The surface we are looking at belongs to an antibiotic biosynthesis monooxygenase from the FCB group. It is mostly helical, with a hydrophobic patch of methionine, leucine and phenylalanine side chains bordered by polar and charged ones. An 80-residue minibinder covers it.

Here is the target: MDQSVYWNLELHIKPEKKDTLQSLIDDMSASTKENEAGTLNYEWQVNEDMTECHIFERYTDSDALMVHLGNFQANFAERFFGILDIKRWQVYGNPNDQVKETLGSMGAQFLGRAGGFSR

And here is our starting binder: MSLREQAEKKIKRLEEIVEELEEDEELREVAKRIDKKVRRLKKKLEENPGMSDKELYFLGFKFLPIYMEYEHAKAEKERQ

Modelled complex:
């Protein structure tokens, strides 16, 4: 059974901080790539005028997600929220109870699978 | 740095954030809510010197919604 947990995180970019965003993206992407074999997608997108940022994140399972969240909390959280503000966060896949509690406390919403397939 | 020392450092940073928020009359209610949460986490850490590394690791996640609340309140004010 597919245990993955994934979302497309939607963020506002603080206008006074937009020139610092690229270095944050680079640092977080390098750290995630080096340290997190269980983070399968980590793909940052910005719009043309750099007012909105989306991050597509896909994790092998809830444990892999918690590894990422621990690294984020330890190394990047204050810097991240100093530049970005969460607009919308809807979690898909098969999160366990710990993920639901932890991400729910941060304002994430959870949607259950209703059908479809993934190749 | 040990996980306990990391948690203690984050508490000190959050206490500074509360002081910053208290300087702005418009953010005083946010400051009160955050202060209450920070005090609870500080008390839990102080009253439980035997917390395992696993327990301290998961305690660390409790700081995230506090940072989010702080930064959201500041962002909301700047958009007005």
């Amino acid at each position: 059974m597919d245990q993955s947990v994934y979302w497309n995180l939607e963020l506002h970019i603080k206008p006074e901080k937009k020139d610092t965003l690229q270095s944050l993206i680079d640092d977080m992407s390098a750290s995630t790539k080096e340290n997190e074999a269980g983070t399968l997608n980590y793909e940052w997108q910005v719009n043309e005028d750099m007012t909105e940022c989306h991050i597509f994140e896909r994790y092998t399972d809830s444990d892999a997600l918690m590894v990422h969240l621990g690294n984020f909390q330890a190394n990047f959280a204050e810097r991240f929220f100093g530049i970005l503000d969460i607009k919308r966060w809807q979690v898909y896949g098969n999160p366990n109870d710990q993920v639901k509690e932890t991400l729910g406390s941060m304002g994430a919403q959870f949607l259950g699978r209703a059908g479809g397939f993934s190749r | 740095m040990s996980l306990r020392e990391q948690a203690e450092k984050k508490i000190k940073r959050l206490e500074e954030i509360v002081e910053e928020l208290e300087e702005d009359e418009e953010l005083r209610e946010v400051a009160k809510r955050i202060d209450k949460k920070v005090r609870r986490l500080k008390k839990k850490l102080e009253e439980n010197p035997g917390m395992s590394d696993k327990e301290l690791y998961f305690l660390g996640f409790k700081f995230l919604p506090i940072y989010m609340e702080y930064e959201h309140a500041k962002a909301e004010k700047e958009r007005q």

Every structure and binding effect I describe is computed, not measured. The binder's third helix lays F61, L64 and M68 across the patch, while its first helix reaches the target's Q73 and E78. Each mutant is made from the current lead, and changes always name binder residues.

## Mutant 1

We begin with F58->H. The phenylalanine rests against the target's M66 and Q98. What this change does to predicted binding is reduce it, so the starting design stays. Histidine only grazes Q98, and losing the M66 contact probably explains the drop.

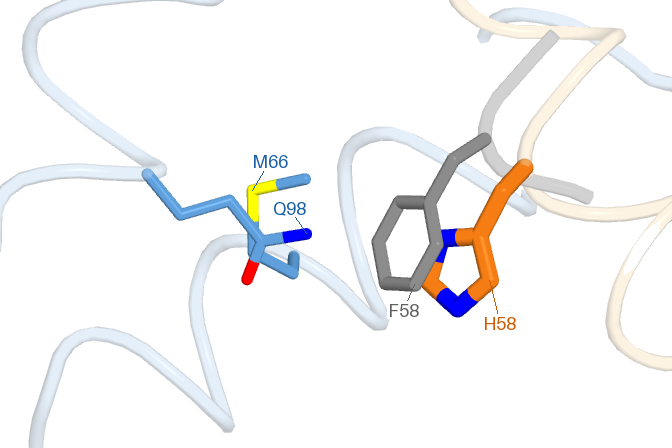
F58->H beside target M66 and Q98, with the old side chain gray, the new one orange and target residues blue. These views use one predicted model apiece and draw its polar contacts as dashes; the description keeps to bonds found in a majority of the models.

## Mutant 2

G60->L replaces a glycine that hardly reaches the target's Q73. Under this change, predicted affinity goes up, and the mutant becomes the current lead. Leucine packs against Q73, plausibly filling empty space, and it also suits a helix better than glycine does.

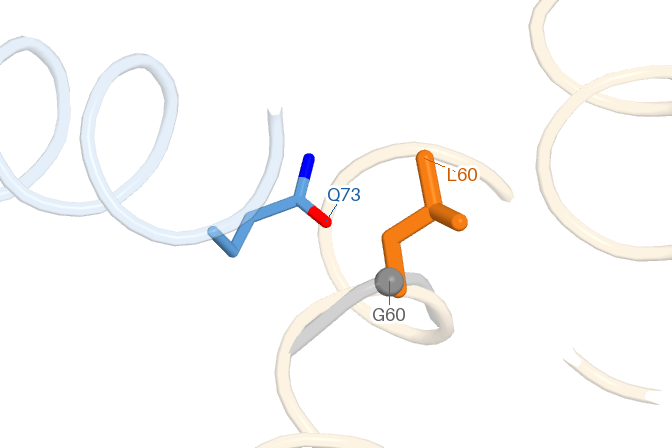
G60->L beside target Q73.

## Mutant 3

Now consider R13->K/F58->Q/L64->Y/E71->Y. R13 and E71 form salt bridges with target E78 and K14, respectively. F58 touches target M66 and Q98, and L64 nestles among target L69, F72, Q73 and M106. This mutant shows far poorer predicted binding. No reliable pose emerges; tyrosine may crowd the leucine's site, but we cannot separate the changes.

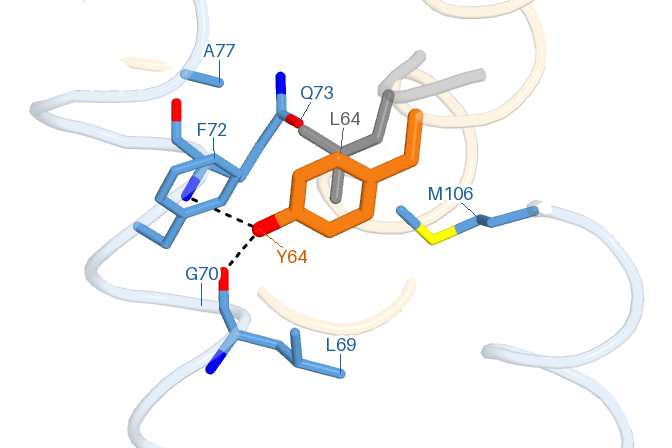
L64->Y among target L69, F72, Q73 and M106.

## Mutant 4

Y57->I replaces a tyrosine that hydrogen-bonds to the backbone of target M66 and touches target G70. What it does to predicted binding is essentially nothing, and we keep the current lead. Isoleucine makes no lasting contact, so the tyrosine's interactions seem dispensable.

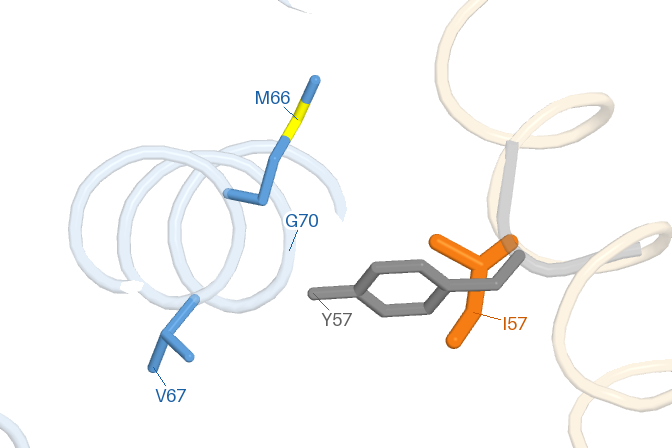
Y57->I near target M66, V67 and G70.

## Mutant 5

L64->M/E71->W changes the central leucine and the glutamate that meets target K14, F81 and G82. Under this pair, computed affinity falls sharply. There is no trustworthy pose to inspect, and either methionine's flexibility or tryptophan's bulk could be responsible.

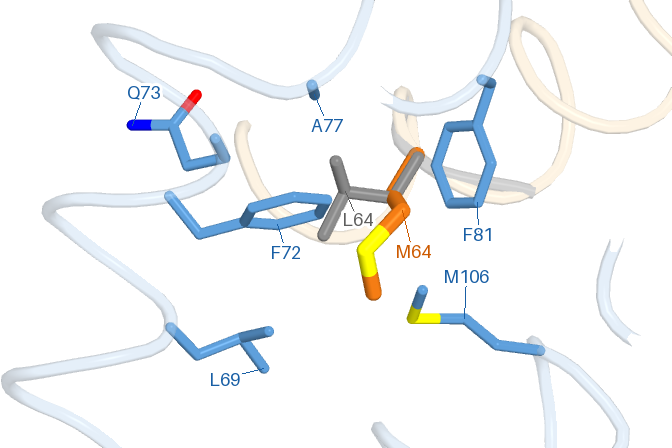
L64->M laid onto the earlier pose, near target L69, F72, Q73 and M106.

## Mutant 6

P65->K/E71->D replaces a proline that brushes target S105 and M106, and shortens that same glutamate. The mutant shows much poorer predicted binding. Its placement is uncertain, but aspartate may fall short of target K14, or lysine may be unwelcome beside the hydrophobic patch.

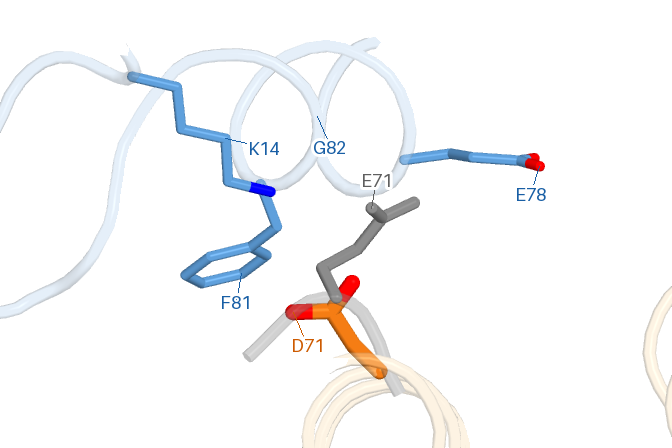
E71->D near target K14, E78, F81 and G82.

## Mutant 7

F58->E revisits the phenylalanine on target M66 and Q98. Its predicted effect is to improve binding, and we carry it forward. Glutamate keeps the M66 contact that histidine lost, although it sits near the like-charged target D63. Binder K54 now forms a salt bridge with D63, and binder K10 gains a hydrogen bond to target Q73. Those gains may outweigh the repulsion.

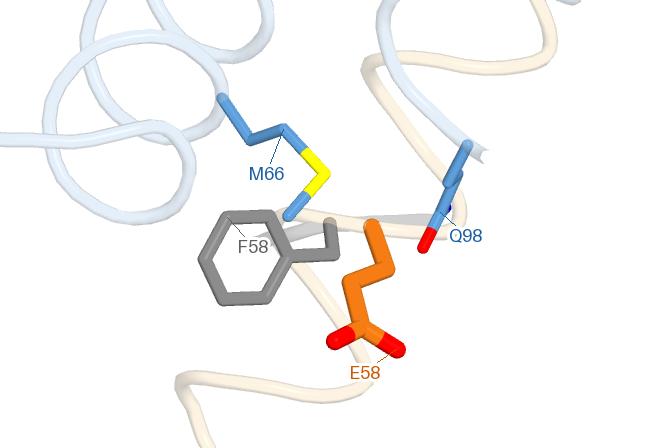
F58->E beside target M66 and Q98, with the old binder laid onto the new pose.

## Mutant 8

Next comes K62->R/E71->F. In the current lead, K62 skims target Q98, and E71 lies on target F81 without its earlier salt bridge. Under these changes, predicted affinity drops steeply. Arginine finds no stable partner, while phenylalanine touches target A77, E78 and F81. Binder K10 loses its hydrogen bond to target Q73, which may matter more than the added packing.

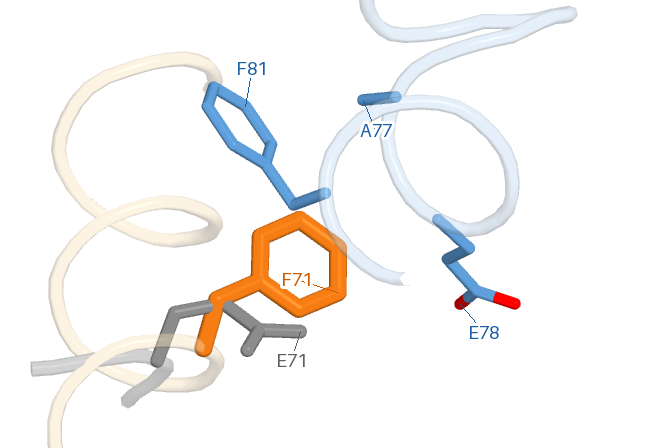
E71->F against target A77, E78 and F81.

## Mutant 9

Q6->Y/K54->N changes a glutamine lightly touching target A74 and N75, and the lysine paired with target D63. This mutant shows far weaker computed binding. We get no dependable pose. Asparagine cannot keep the salt bridge, though the bulky tyrosine could also contribute.

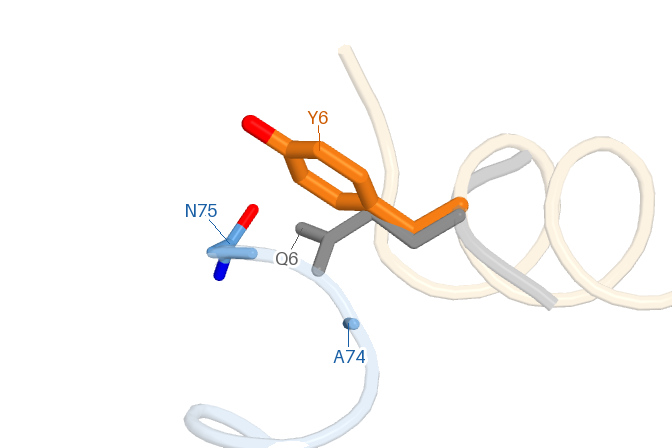
Q6->Y laid onto the earlier pose, beside target A74 and N75.

## Mutant 10

Y67->M replaces a ring lying across target A77, E78 and F81. What this does to predicted binding is reduce it greatly. Methionine keeps E78 and F81 but gives up A77, and the binder's polar links to target Q73 and D63 disappear. Covering A77 may help seat the helix.

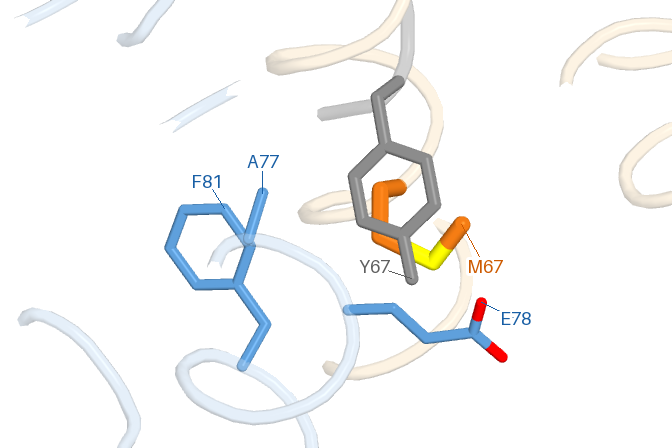
Y67->M against target A77, E78 and F81.

## Mutant 11

In L60->T/F61->N, the old leucine touches target G70, and the phenylalanine reaches target M66, L69, V99, T102 and L103. Under this pair, modelled affinity goes far down. Threonine just brushes target Q73, and asparagine retains only L69. Smaller polar side chains probably cover this surface poorly, and neither favors a helix.

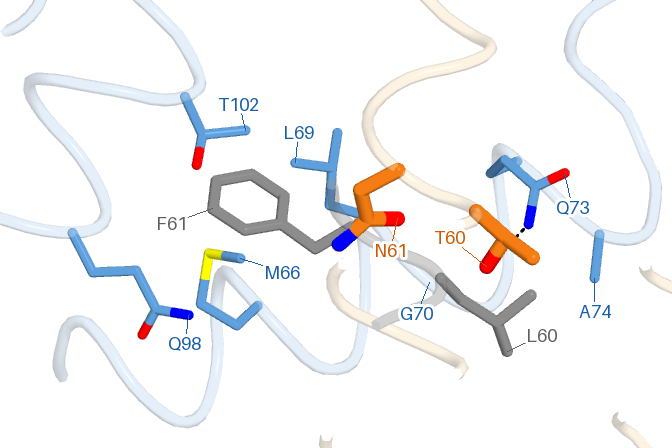
L60->T/F61->N near target M66, L69, G70, Q73 and T102.

## Mutant 12

L60->G/E71->Q removes the leucine on target G70 and neutralizes the glutamate on target F81. The mutant shows much poorer predicted binding. Glycine scarcely meets target Q73, while glutamine rests on target F81 and G82. Undoing the earlier leucine gain is a likely cost, but glutamine may share the blame.

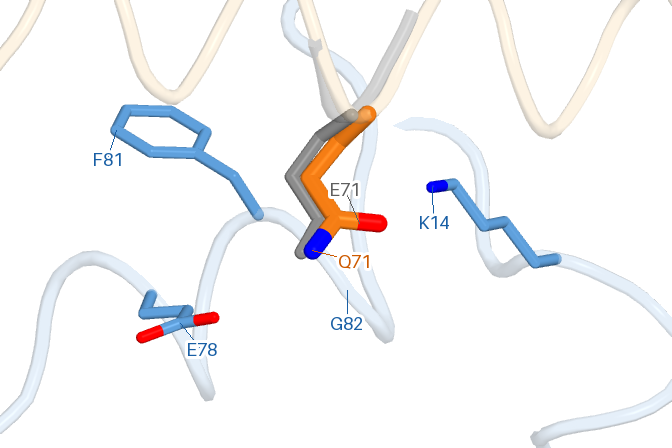
E71->Q near target K14, E78, F81 and G82, with the old binder laid onto the new pose.

## Mutant 13

P65->A/Y67->L replaces the proline, now against target T102 and M106, and the tyrosine on target A77, E78 and F81. What the pair does to predicted binding is improve it, giving us a new current lead. The pose shifts, and alanine only grazes target S105 and M106. Leucine holds E78 and, unlike methionine, A77. Removing a proline may relax the helix, although neither change is tested alone.

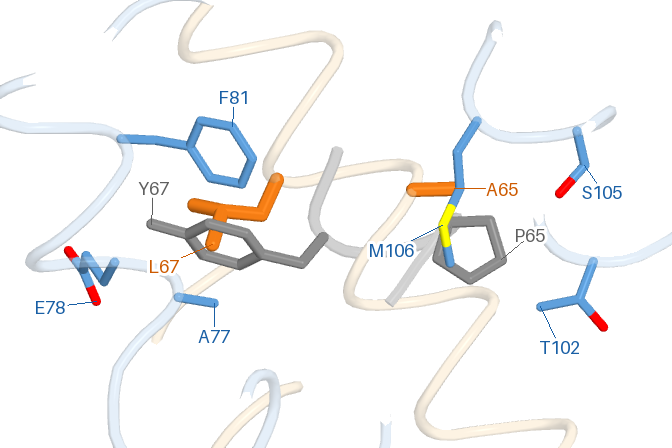
P65->A/Y67->L near target A77, E78, F81, T102, S105 and M106.

## Mutant 14

L60->Y/L67->Y changes two leucines, the first on target Q73 and the second on target A77 and E78. Under these changes, predicted affinity plunges. No convincing pose is found. Earlier leads accommodate Y67, so I suspect crowding at position 60, though the shifted pose might disfavor either ring.

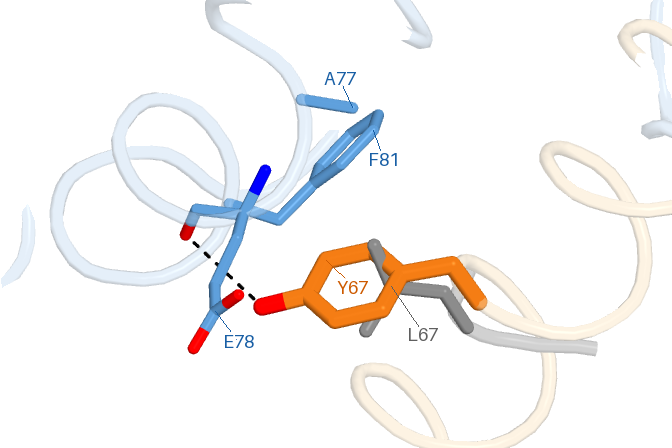
L67->Y beside target A77, E78 and F81.

## Mutant 15

R79->Y replaces the arginine that forms a salt bridge with target D85. This mutant shows far poorer computed binding. Tyrosine makes no persistent contact, and binder H72 also loses its hydrogen bond to D85. The charge pair appears to anchor this end of the helix.

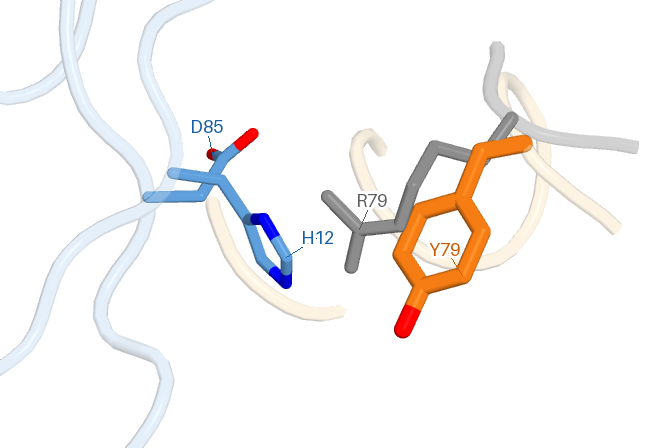
R79->Y near target H12 and D85.

## Mutant 16

Now we take E71->Y alone. In the current lead, the glutamate again pairs with target K14, touching target F81 and lying near target E78. The predicted effect is to reduce binding severely. Tyrosine keeps F81, but the salt bridge goes, as does binder H72's bond to target D85. A neutral ring seems ill suited to this charged rim.

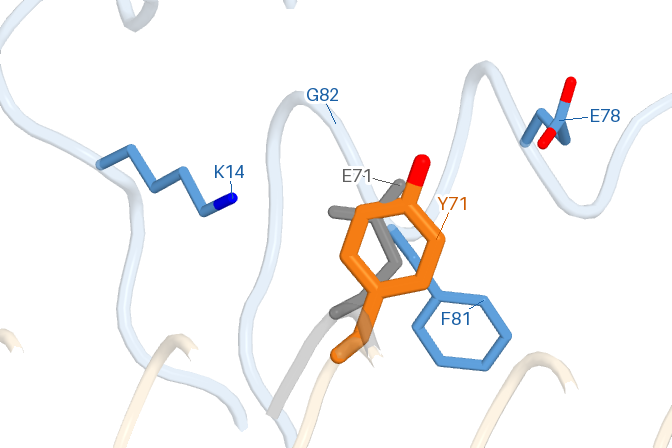
E71->Y near target K14, E78, F81 and G82.

## Mutant 17

Consider R4->L/Q6->I/L60->M/E71->L. R4 has no regular target partner, Q6 skims target Q73 and A74, L60 leans on Q73, and E71 pairs with target K14. Under this set, predicted affinity falls a long way. The pose is unresolved, so losing the glutamate is only one possible cause.

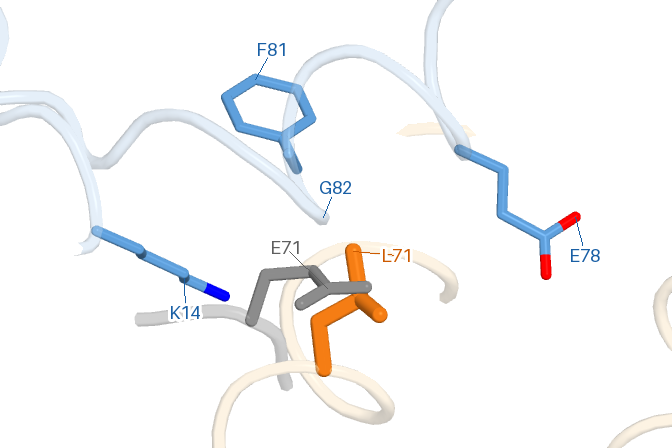
E71->L near target K14, E78, F81 and G82.

## Mutant 18

L60->N/F61->H/M68->W/A75->Y runs along the third helix. L60 touches target Q73, F61 covers the area around target M66 and L69, M68 meets target F81 and M106, and A75 sits against target D85. The mutant shows far weaker predicted binding. Without a reliable pose, I can only suggest lost hydrophobic packing at one end and excess bulk at the other.

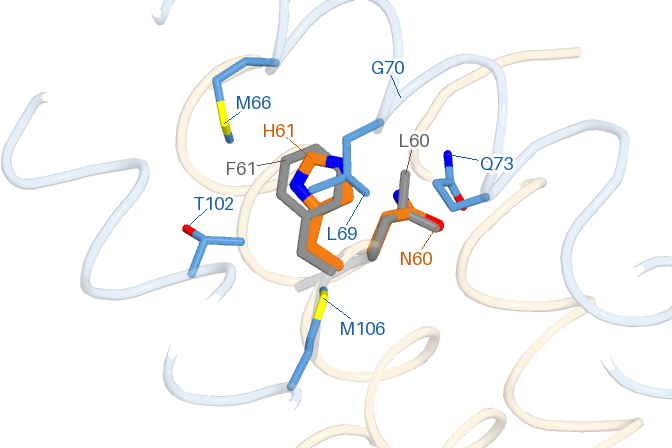
L60->N/F61->H laid onto the earlier pose, near target M66, L69, G70, Q73 and T102.

## Mutant 19

Here we have F61->P/F63->L/L67->F/H72->R. F61 contacts target M66, L69, G70, Q73 and T102, while F63 has no consistent contact. L67 lies on target A77 and E78, and H72 hydrogen-bonds to target D85. What this set does to predicted binding is improve it, and it becomes the current lead.

Proline and leucine touch the target only lightly. F67 adds target F81 to its contacts, and R72 hydrogen-bonds to the backbone of target M106. Binder L60 gains a backbone hydrogen bond to target Q73, while binder E71 loses its salt bridge. The gains may offset the lost ring at position 61, but no single change can take the credit.

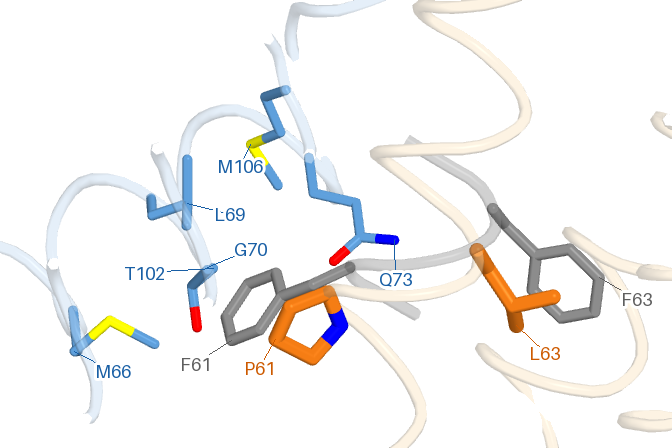
F61->P/F63->L near target M66, L69, G70, Q73, T102 and M106.

## What the target favors

That last mutant is our best design, predicted to bind far better than the start. It carries F58->E/G60->L/F61->P/F63->L/P65->A/Y67->F/H72->R.

Here is its sequence: MSLREQAEKKIKRLEEIVEELEEDEELREVAKRIDKKVRRLKKKLEENPGMSDKELYELLPKLLAIFMEYERAKAEKERQ

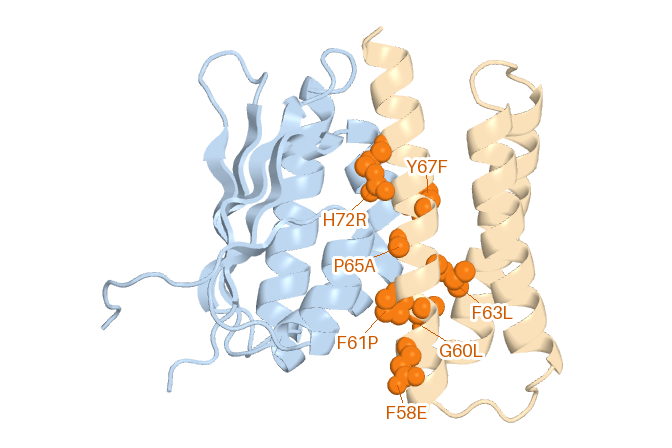
The final complex, with the target pale blue, the binder pale orange and side chains that differ from the start as orange spheres.

The predictions favor a helix with a hydrophobic middle: leucine at 60 against target Q73, leucine at 64 among target L69, F72 and M106, and methionine at 68 on target F81 and M106. The last two are changed only in combinations, so their requirements are less certain. At 67, the favored designs cover target A77 with leucine or a ring. At 58, glutamate does better than phenylalanine, and histidine does worse.

Around that middle, they favor polar anchors: binder K10 on target Q73, R13 on target E78, R72 on the backbone of target M106, and R79 on target D85. They also favor keeping glutamate at 71. Every mutant replacing it fares far worse, although only one isolates the position and its salt bridge comes and goes.

The predictions argue against methionine at 67, tyrosine at 79, and combinations that put small polar residues at 60 and 61. Yet the tyrosine at 57 seems replaceable, and even the well-packed ring at 61 can go when other changes accompany it.